Substitutions in an antibody Fv against a Chitiniphilus SMI1/KNR4 family protein

The target is an SMI1/KNR4 family protein from Chitiniphilus, possibly a single domain of it: MEEGWGTTIFSDPAFEHLVAELHFDGNFLLLLDRDDGRDSISISFPDPAQKGAMHTRVKLSDFMSALIAAVENLNR

The starting Fv, numbered sequentially along each chain, is: VH: EVQLVESGGGLVKPGGSLRLSCAASGYSINTGPVHWVRQAPGKGLEWIGYITPALDKTHYNEKFKTRFTISVDKAKNSAYLQMNSLRAEDTAVYYCTRHQNGILGFAYWGQGTLVTVSS VL: DIQMTQSPSSLSASVGDRVTITCRASEDIEGYLAWYQQKPGKVPKLLIYDASKLQTGVPSRFSGTGSGTDYTLTISSLQPEDVATYFCQQLKSASATFGQGTKLEIK

Backbone model:
Amino acid sequence: MEEGWGTTIFSDPAFEHLVAELHFDGNFLLLLDRDDGRDSISISFPDPAQKGAMHTRVKLSDFMSALIAAVENLNR
Amino acid sequence: EVQLVESGGGLVKPGGSLRLSCAASGYSINTGPVHWVRQAPGKGLEWIGYITPALDKTHYNEKFKTRFTISVDKAKNSAYLQMNSLRAEDTAVYYCTRHQNGILGFAYWGQGTLVTVSS
Amino acid sequence: DIQMTQSPSSLSASVGDRVTITCRASEDIEGYLAWYQQKPGKVPKLLIYDASKLQTGVPSRFSGTGSGTDYTLTISSLQPEDVATYFCQQLKSASATFGQGTKLEIK
């Protein structure tokens, strides 16, 4: 069993460029794509309501900012 | 240790069907695409298709799209290749294969399973 | 789809020779190319990924180069254990096509 973080890089026909699937301890978490450029990575999450679907495609930079804000709010 | 083991090969008559299995161990099958590749005796490698088990998405070589179906059973950590309307030219060793963490190429291969289509 | 054409289809060389195998893609594959070695009776083994990066455990006499549509695998000094068929593969597109193979023999 693989422990910790890992990525799998491959080509998905829904995207113009390569994608990465990120997993932790063997569990799929999210997908990254670079269809908007190498400096504009997008992050998508599995749709909990629709098996096999992805939703919530946002810029990675916006997601990181939201995480930082959420941590600050949690620590108030 | 990552391992892939194919099974289910054998002799089948033209027009018949066969389901191959790819049992994964040492990793979760959810962590990326599982590819199927075949090799006819004395011939080259031919990519058949893949499934991404986490998203249940498939993509096929157009040559096989109408006759071959790739599926997954996450509980058994296994992928499958369903082959229908088999022909003599489908005689080959069938491999499942996958990427290694961070590597685009196919780093892990099973031992292969032989399918023979003959009268 | 992207077609991959290898040259030559077969070759025979002596131990110690420099061996060059080429692979041409029908369109630009941006360096997303792998090389595989398949020894007689064995399963394929990844040698090179991303056109030029050596897989762990592969001897340094193997190297890859190329860009765009033209790629080359080089064995700097052929050894007896390098008798095999070599395949290239593009991974630019989801339909990850292989070249037809190059059979390498020792004279």
């Amino acid at each position: 069993m693989e422990e910790g973080w890992g990525t799998t890089i491959f080509s998905d026909p829904a995207f113009e460029h390569l994608v990465a699937e990120l997993h932790f301890d063997g569990n799929f978490l999210l997908l990254l794509d670079r269809d908007d450029g190498r400096d504009s990575i997008s992050i998508s999450f599995p749709d909990p309501a629709q098996k096999g679907a992805m939703h919530t495609r946002v810029k990675l930079s916006d997601f990181m900012s939201a995480l930082i804000a959420a941590v600050e709010n949690l620590n108030r | 240790e990552v391992q892939l083991v194919e099974s289910g090969g054998g002799l089948v008559k033209p027009g018949g069907s066969l389901r191959l299995s790819c049992a994964a161990s040492g990793y979760s099958i959810n962590t990326g695409p599982v590819h199927w590749v075949r090799q006819a005796p004395g011939k080259g490698l031919e990519w058949i298709g893949y499934i991404t088990p986490a998203l249940d998405k498939t993509h096929y070589n157009e040559k096989f799209k109408t006759r071959f179906t790739i599926s997954v059973d996450k509980a058994k950590n296994s992928a499958y290749l369903q082959m229908n309307s088999l022909r003599a030219e489908d005689t080959a060793v069938y491999y499942c294969t996958r990427h290694q963490n961070g590597i685009l190429g196919f780093a892990y291969w099973g031992q292969g399973t032989l399918v023979t289509v003959s009268s | 789809d992207i077609q991959m054409t290898q040259s030559p289809s077969s070759l025979s060389a002596s131990v110690g020779d420099r061996v060059t195998i080429t692979c041409r893609a029908s369109e630009d594959i941006e360096g997303y190319l792998a090389w595989y070695q398949q020894k007689p009776g064995k399963v394929p083994k990844l040698l090179i990924y991303d056109a030029s990066k050596l897989q762990t455990g592969v001897p340094s006499r193997f190297s890859g180069t190329g860009s765009g549509t033209d790629y080359t695998l080089t064995i700097s000094s052929l050894q007896p254990e390098d008798v095999a068929t070599y395949f290239c593969q593009q991974l630019k597109s989801a339909s990850a096509t292989f070249g037809q193979g190059t059979k390498l023999e020792i004279k």

All structures and binding outcomes here are computed predictions, not measurements.

Combining heavy-chain Ser28Arg, Asn30His and Pro33Arg with light-chain Tyr32Glu seems to diminish predicted affinity sharply against the starting baseline. The new charges all find partners: heavy-chain Arg28 and Arg33 pair with target Glu3 and Glu21, and light-chain Glu32 with target Arg34. However, heavy-chain Tyr50 loses target Phe10 and Ser11, and heavy-chain Thr31 loses its backbone hydrogen bond to target Thr8. The salt bridges may not repay that disruption.

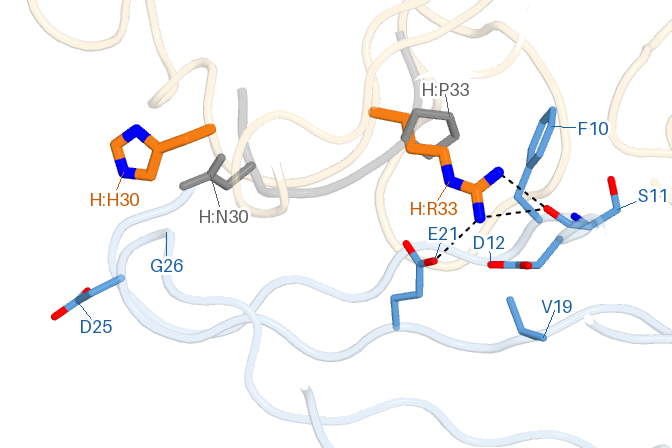
Heavy-chain Pro33Arg and Asn30His near target Phe10, Ser11, Glu21 and Gly26, with old side chains gray, new ones orange and target residues blue. Here and below, any dashes link polar atoms that lie close in one sampled model; the text counts only contacts that most of the models share.

The model suggests that heavy-chain His59Leu, His99Val and Gly102Leu together leave affinity much lower than before. Leu59 still meets target Pro13, and Leu102 keeps the backbone hydrogen bond to target Thr7. The clearest loss is in CDR-H3, where His99 lies against target Thr8 and Phe10 but the shorter valine falls away from both.

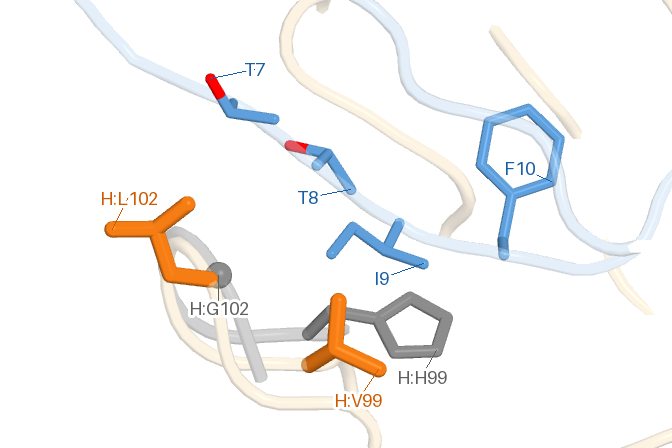
Heavy-chain His99Val and Gly102Leu beside target Thr7, Thr8, Ile9 and Phe10.

The variant with heavy-chain Ser28Thr and Ala107Gly and light-chain Ser52Asp is predicted to bind about as well as the baseline, and is not kept. Thr28 stays against target Gly26 without the serine's hydrogen bond, so that bond looks dispensable. The other two positions have no lasting contact with the target.

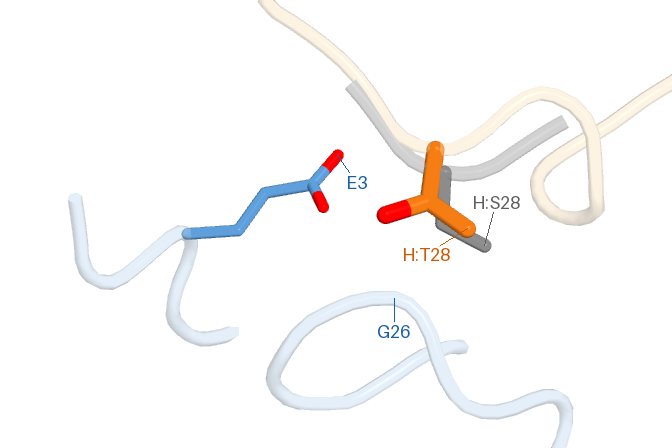
Heavy-chain Ser28Thr with target Glu3 and Gly26.

Binding after heavy-chain Pro33Leu, Tyr50Pro, Thr52Glu and Gly102Pro is predicted to be far weaker. The variant cannot be placed reliably, so its contacts are unknown. The original Pro33, Tyr50 and Thr52 all surround target Phe10, an unlikely partner for glutamate, and prolines may distort the binder's backbone.

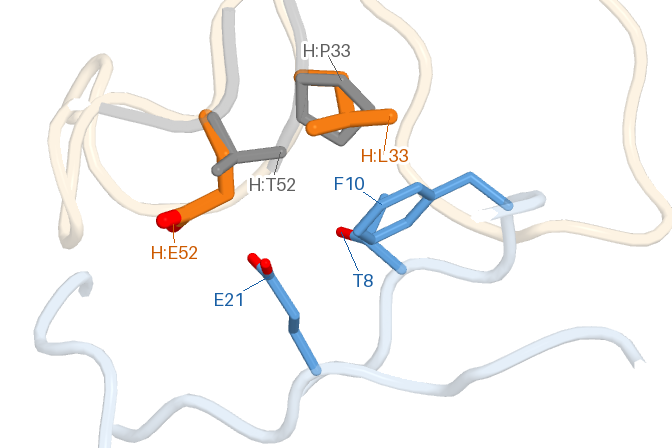
Heavy-chain Thr52Glu and Pro33Leu, laid onto the baseline pose, with target Thr8, Phe10 and Glu21.

Heavy-chain Leu55Arg seems to enhance predicted affinity, and becomes the baseline. In CDR-H2, the leucine touches target Phe28 and Met54. Arginine keeps both, reaches target Leu31 and forms salt bridges with target Asp12 and Glu21. It probably suits this mixed patch because its long stem covers the hydrophobic residues while its charged tip meets the acids.

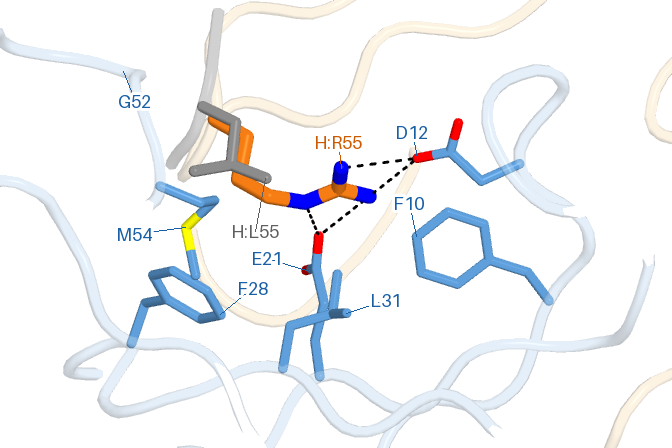
Heavy-chain Leu55Arg among target Asp12, Glu21, Phe28, Leu31 and Met54.

The model suggests that heavy-chain His99Lys and Gly102Arg with light-chain Ser93Tyr leave affinity far below the baseline. Lys99 keeps target Phe10 but loses Thr8, and Arg102 gives up the glycine's backbone bond to target Thr7. Heavy-chain Tyr50 also leaves target Phe10, while light-chain Tyr93 adds little. Despite new hydrogen bonds elsewhere, long cationic side chains may fit poorly along this uncharged target strand.

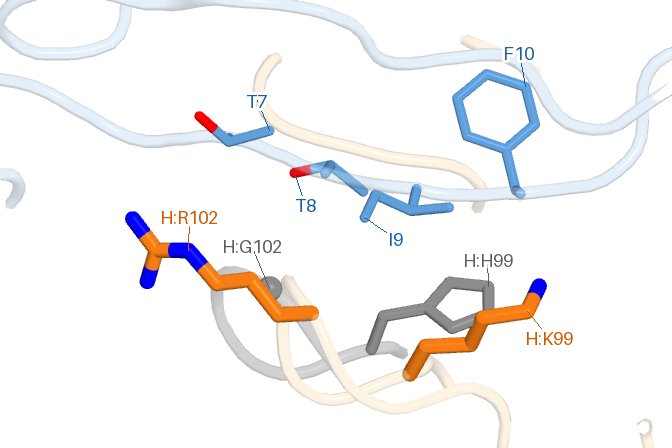
Heavy-chain His99Lys and Gly102Arg beside target Thr7, Thr8, Ile9 and Phe10.

The heavy-chain Ala54Ile variant is a weaker predicted binder than the baseline. Isoleucine meets target Phe28 just as alanine does, but the neighboring heavy-chain Arg55 loses that ring. The added bulk probably crowds the arginine.

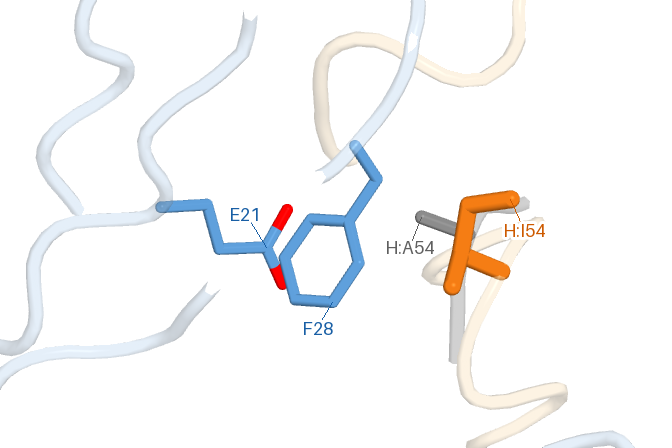
Heavy-chain Ala54Ile with target Glu21 and Phe28.

Binding after heavy-chain Ala54Leu and Leu104Ile with light-chain Tyr32Gln is expected to be much weaker. A larger residue at heavy-chain 54 again accompanies a lost Arg55 contact, this time with target Leu31. Heavy-chain Ile104 keeps target Ile9 but loses Leu18, and light-chain Gln32 lacks the tyrosine's hydrogen bonds to target Arg34 and Arg38. Any of these could contribute.

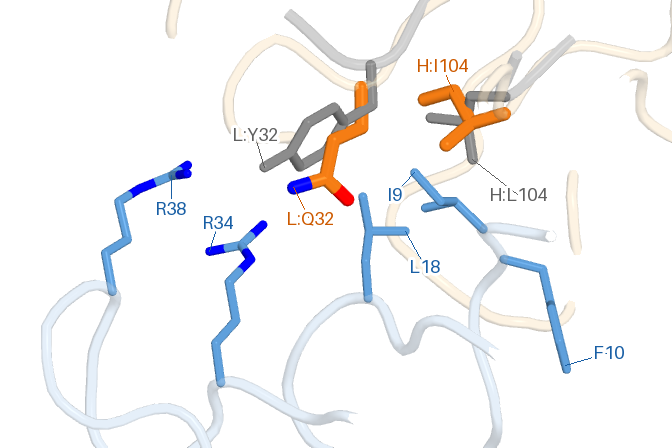
Light-chain Tyr32Gln and heavy-chain Leu104Ile with target Ile9, Leu18, Arg34 and Arg38.

Light-chain Leu91Glu seems to diminish predicted affinity. Both side chains only graze target Ser11 and Leu18, yet heavy-chain His99 loses target Thr8 and Phe10. The effect may be indirect, with a charge in CDR-L3 unsettling the adjacent CDR-H3.

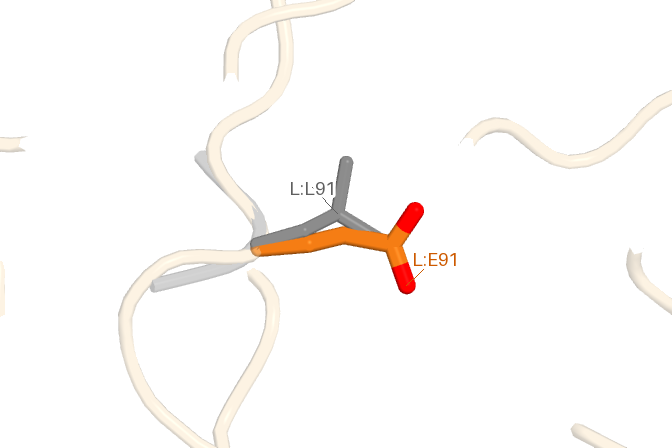
Light-chain Leu91Glu, with no target residue close enough to be drawn.

The model suggests that heavy-chain Tyr27Arg, Thr31Ser and Gln100Gly leave affinity higher than before, and all three carry forward. Ser31 stays against target His23 and trades the threonine's backbone bond to target Thr8 for a hydrogen bond to Glu3. Heavy-chain Ser28 also bonds to target Glu3, and heavy-chain Asn30 to target His23 and Gly26. Arg27 and Gly100 make only glancing contact. A resettled CDR-H1 may explain the gain, though no single substitution can be credited.

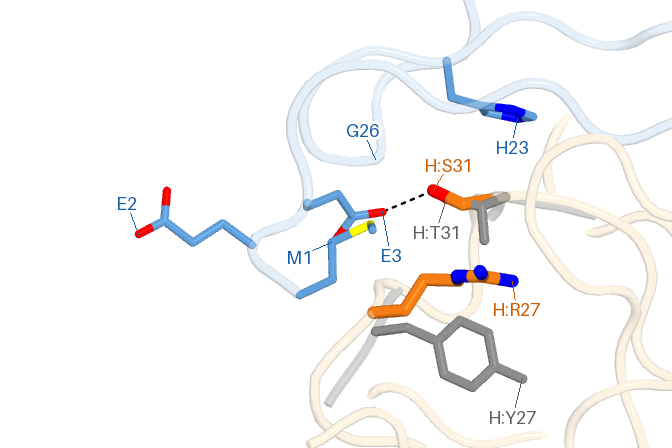
Heavy-chain Thr31Ser and Tyr27Arg near target Glu2, Glu3, His23 and Gly26.

The heavy-chain Arg27Leu, Ser31Ala and Gly32Arg variant is predicted to bind far more weakly than the baseline. Leu27 touches target Glu2 and Arg32 forms a salt bridge with it. But Ala31 has no hydroxyl for target Glu3, and the new hydrogen bonds from heavy-chain Ser28 and Asn30 disappear. That network appears to be worth more than the added charge pair.

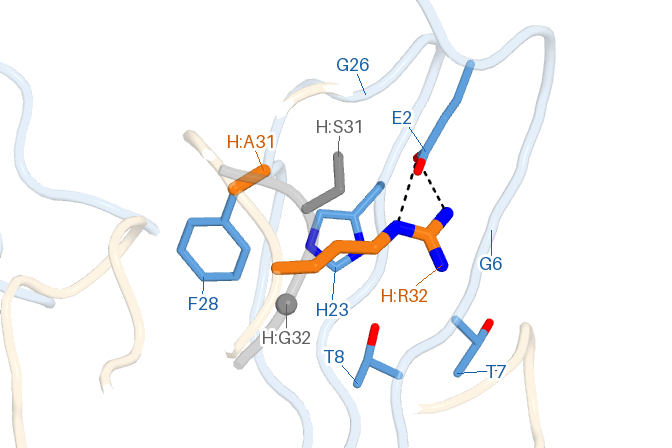
Heavy-chain Ser31Ala and Gly32Arg, with the old binder laid onto the new pose, near target Glu2, His23 and Gly26.

Binding after light-chain Ser95Thr is predicted to be about the same, and the baseline stands. Neither side chain stays in touch with the target. A salt bridge appears between heavy-chain Lys57 and target Asp12, with no evident benefit.

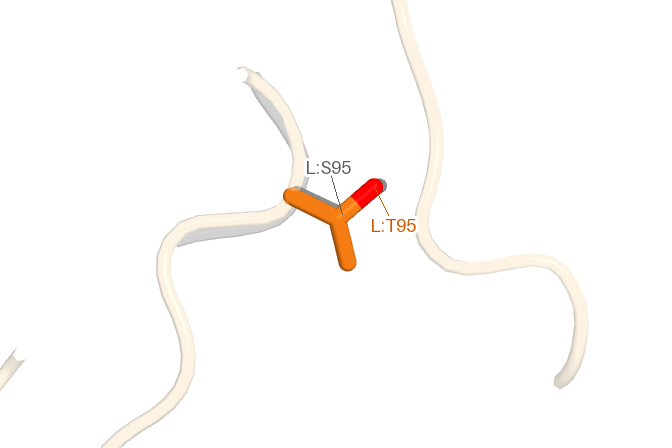
Light-chain Ser95Thr, with no target residue within drawing range.

Light-chain Leu33Val seems to leave predicted affinity intact, and the baseline is again unchanged. This CDR-L1 position makes no sustained target contact with either residue, and a new hydrogen bond from heavy-chain Arg27 to target Thr8 makes no apparent difference.

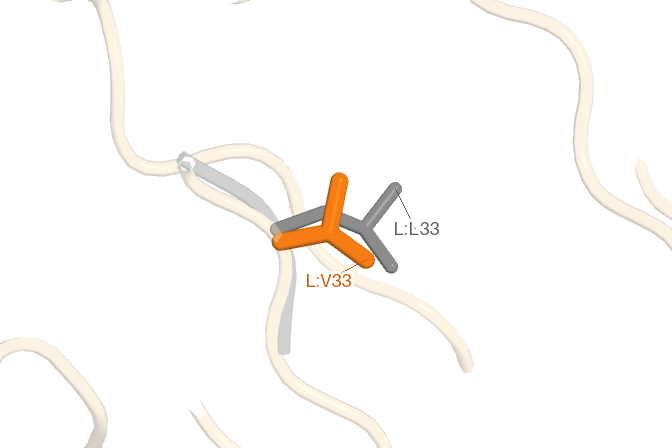
Light-chain Leu33Val, with no target residue near enough to show.

The model suggests that heavy-chain Thr52Ala and Asn101Trp with light-chain Leu33Val and Ser95Thr leave affinity higher, making this variant the baseline. Trp101 exchanges the asparagine's hydrogen bond to the target Thr7 backbone for broad contact with target Glu3, Gly6 and Thr7, where the glycine plausibly leaves room for a flat ring. Ala52 still touches target Phe10. The light-chain substitutions are each neutral alone, which points to the heavy-chain pair without separating them.

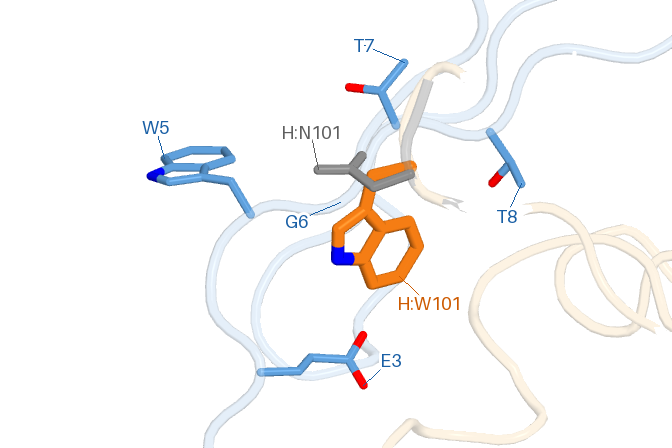
Heavy-chain Asn101Trp with target Glu3, Trp5, Gly6 and Thr7.

The heavy-chain Ser31Leu, Arg55Met and Ile103Val variant is expected to be a much weaker binder than the baseline. Met55 loses the salt bridges and retains only target Leu31. The leucine at heavy-chain 31 touches more of the target, but target Glu3 loses heavy-chain Ser28, Ser31 and Trp101 as partners. Val103, like the isoleucine, only brushes target Ile9. The lost polar contacts are the likeliest cause.

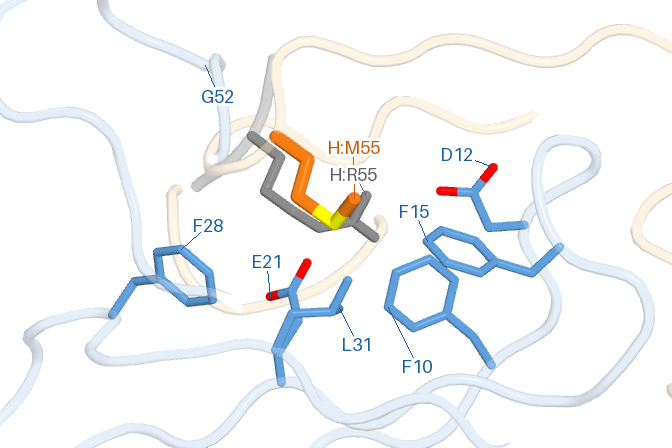
Heavy-chain Arg55Met among target Asp12, Glu21, Phe28 and Leu31.

Binding after heavy-chain Pro33Ile and Arg55Leu with light-chain Leu91Phe and Ser93Pro is predicted to be far weaker. Restoring Leu55 removes the salt bridges to target Asp12 and Glu21, and Ile33 keeps target Phe10 but loses Thr8. The light-chain replacements remain marginal contacts, yet nearby light-chain Lys92 loses its backbone bond to target Ser11, perhaps because CDR-L3 changes shape.

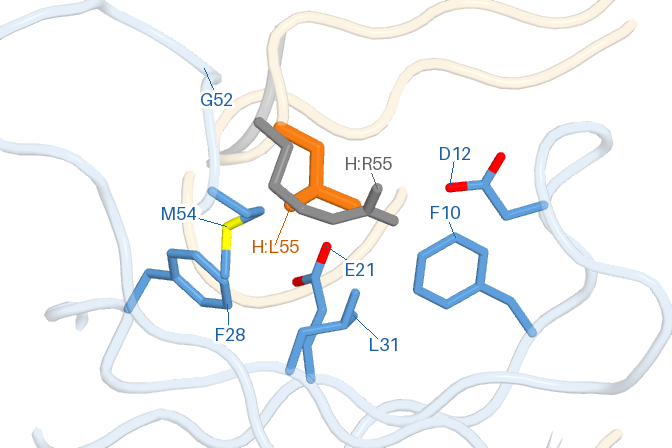
Heavy-chain Arg55Leu among target Phe10, Asp12, Glu21 and Phe28.

Heavy-chain Tyr50Trp seems to leave predicted affinity about where it is, and is not kept. Tryptophan holds target Phe10 and extends to Asp12 and Pro13, but lacks the tyrosine's hydrogen bond to the target Ser11 backbone, and heavy-chain Ala52 loses target Phe10. The gains and losses appear to cancel.

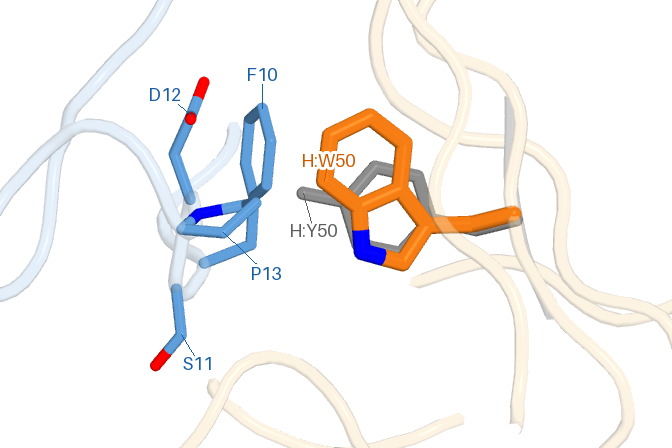
Heavy-chain Tyr50Trp with target Phe10, Ser11, Asp12 and Pro13.

The model suggests that heavy-chain Leu104Phe leaves affinity lower than before. The ring keeps the leucine's contact with target Leu18 and adds Ile9 and Phe10, so the contacts do not explain the decline.

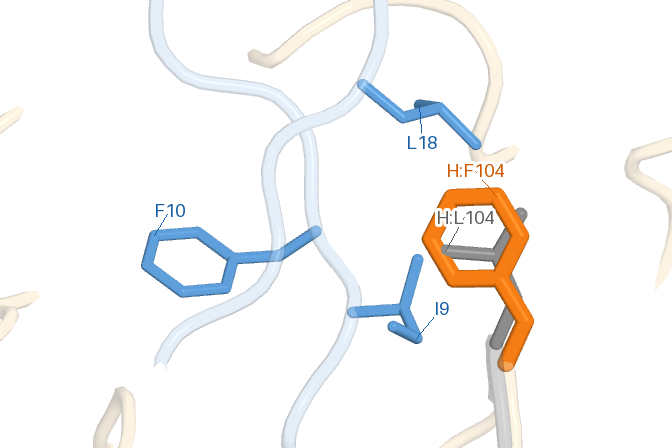
Heavy-chain Leu104Phe with target Ile9, Phe10 and Leu18.

The best design carries heavy-chain Tyr27Arg, Thr31Ser, Thr52Ala, Leu55Arg, Gln100Gly and Asn101Trp, with light-chain Leu33Val and Ser95Thr. It has a confidently modelled interface and is predicted to bind far better than the start: VH: EVQLVESGGGLVKPGGSLRLSCAASGRSINSGPVHWVRQAPGKGLEWIGYIAPARDKTHYNEKFKTRFTISVDKAKNSAYLQMNSLRAEDTAVYYCTRHGWGILGFAYWGQGTLVTVSS VL: DIQMTQSPSSLSASVGDRVTITCRASEDIEGYVAWYQQKPGKVPKLLIYDASKLQTGVPSRFSGTGSGTDYTLTISSLQPEDVATYFCQQLKSATATFGQGTKLEIK

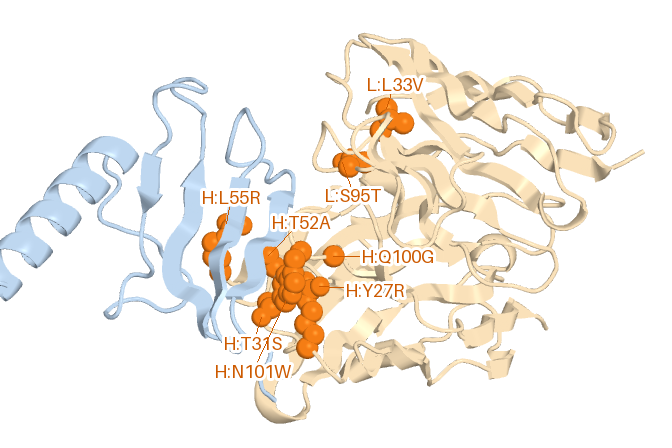
The final complex, with the target pale blue, the binder pale orange and side chains that differ from the start as orange spheres.

The predictions favor arginine at heavy-chain 55, pairing with target Asp12 and Glu21 while covering Phe28, Leu31 and Met54, with a small alanine beside it at heavy-chain 54. Around target Thr8 and Phe10, they favor heavy-chain Pro33, His99 and an aromatic at 50, either tyrosine or tryptophan. Heavy-chain Ser31 and Asn30 supply hydrogen bonds to target Glu3, His23 and Gly26, while heavy-chain Trp101 and Gly102 lie along the strand at target Thr7. Target Leu18 is best met by heavy-chain Leu104 and light-chain Tyr32, whose hydroxyl can bond to target Arg34 and Arg38. The backbones of light-chain Lys92 and Ala94 hold target Ser11. Several of these preferences rest only on grouped substitutions.

The single substitutions argue against extra bulk at heavy-chain 54, phenylalanine at heavy-chain 104 and an acid at light-chain 91. More broadly, the predictions disfavor adding salt bridges or contact area at the expense of existing hydrogen bonds and the packing around target Phe10.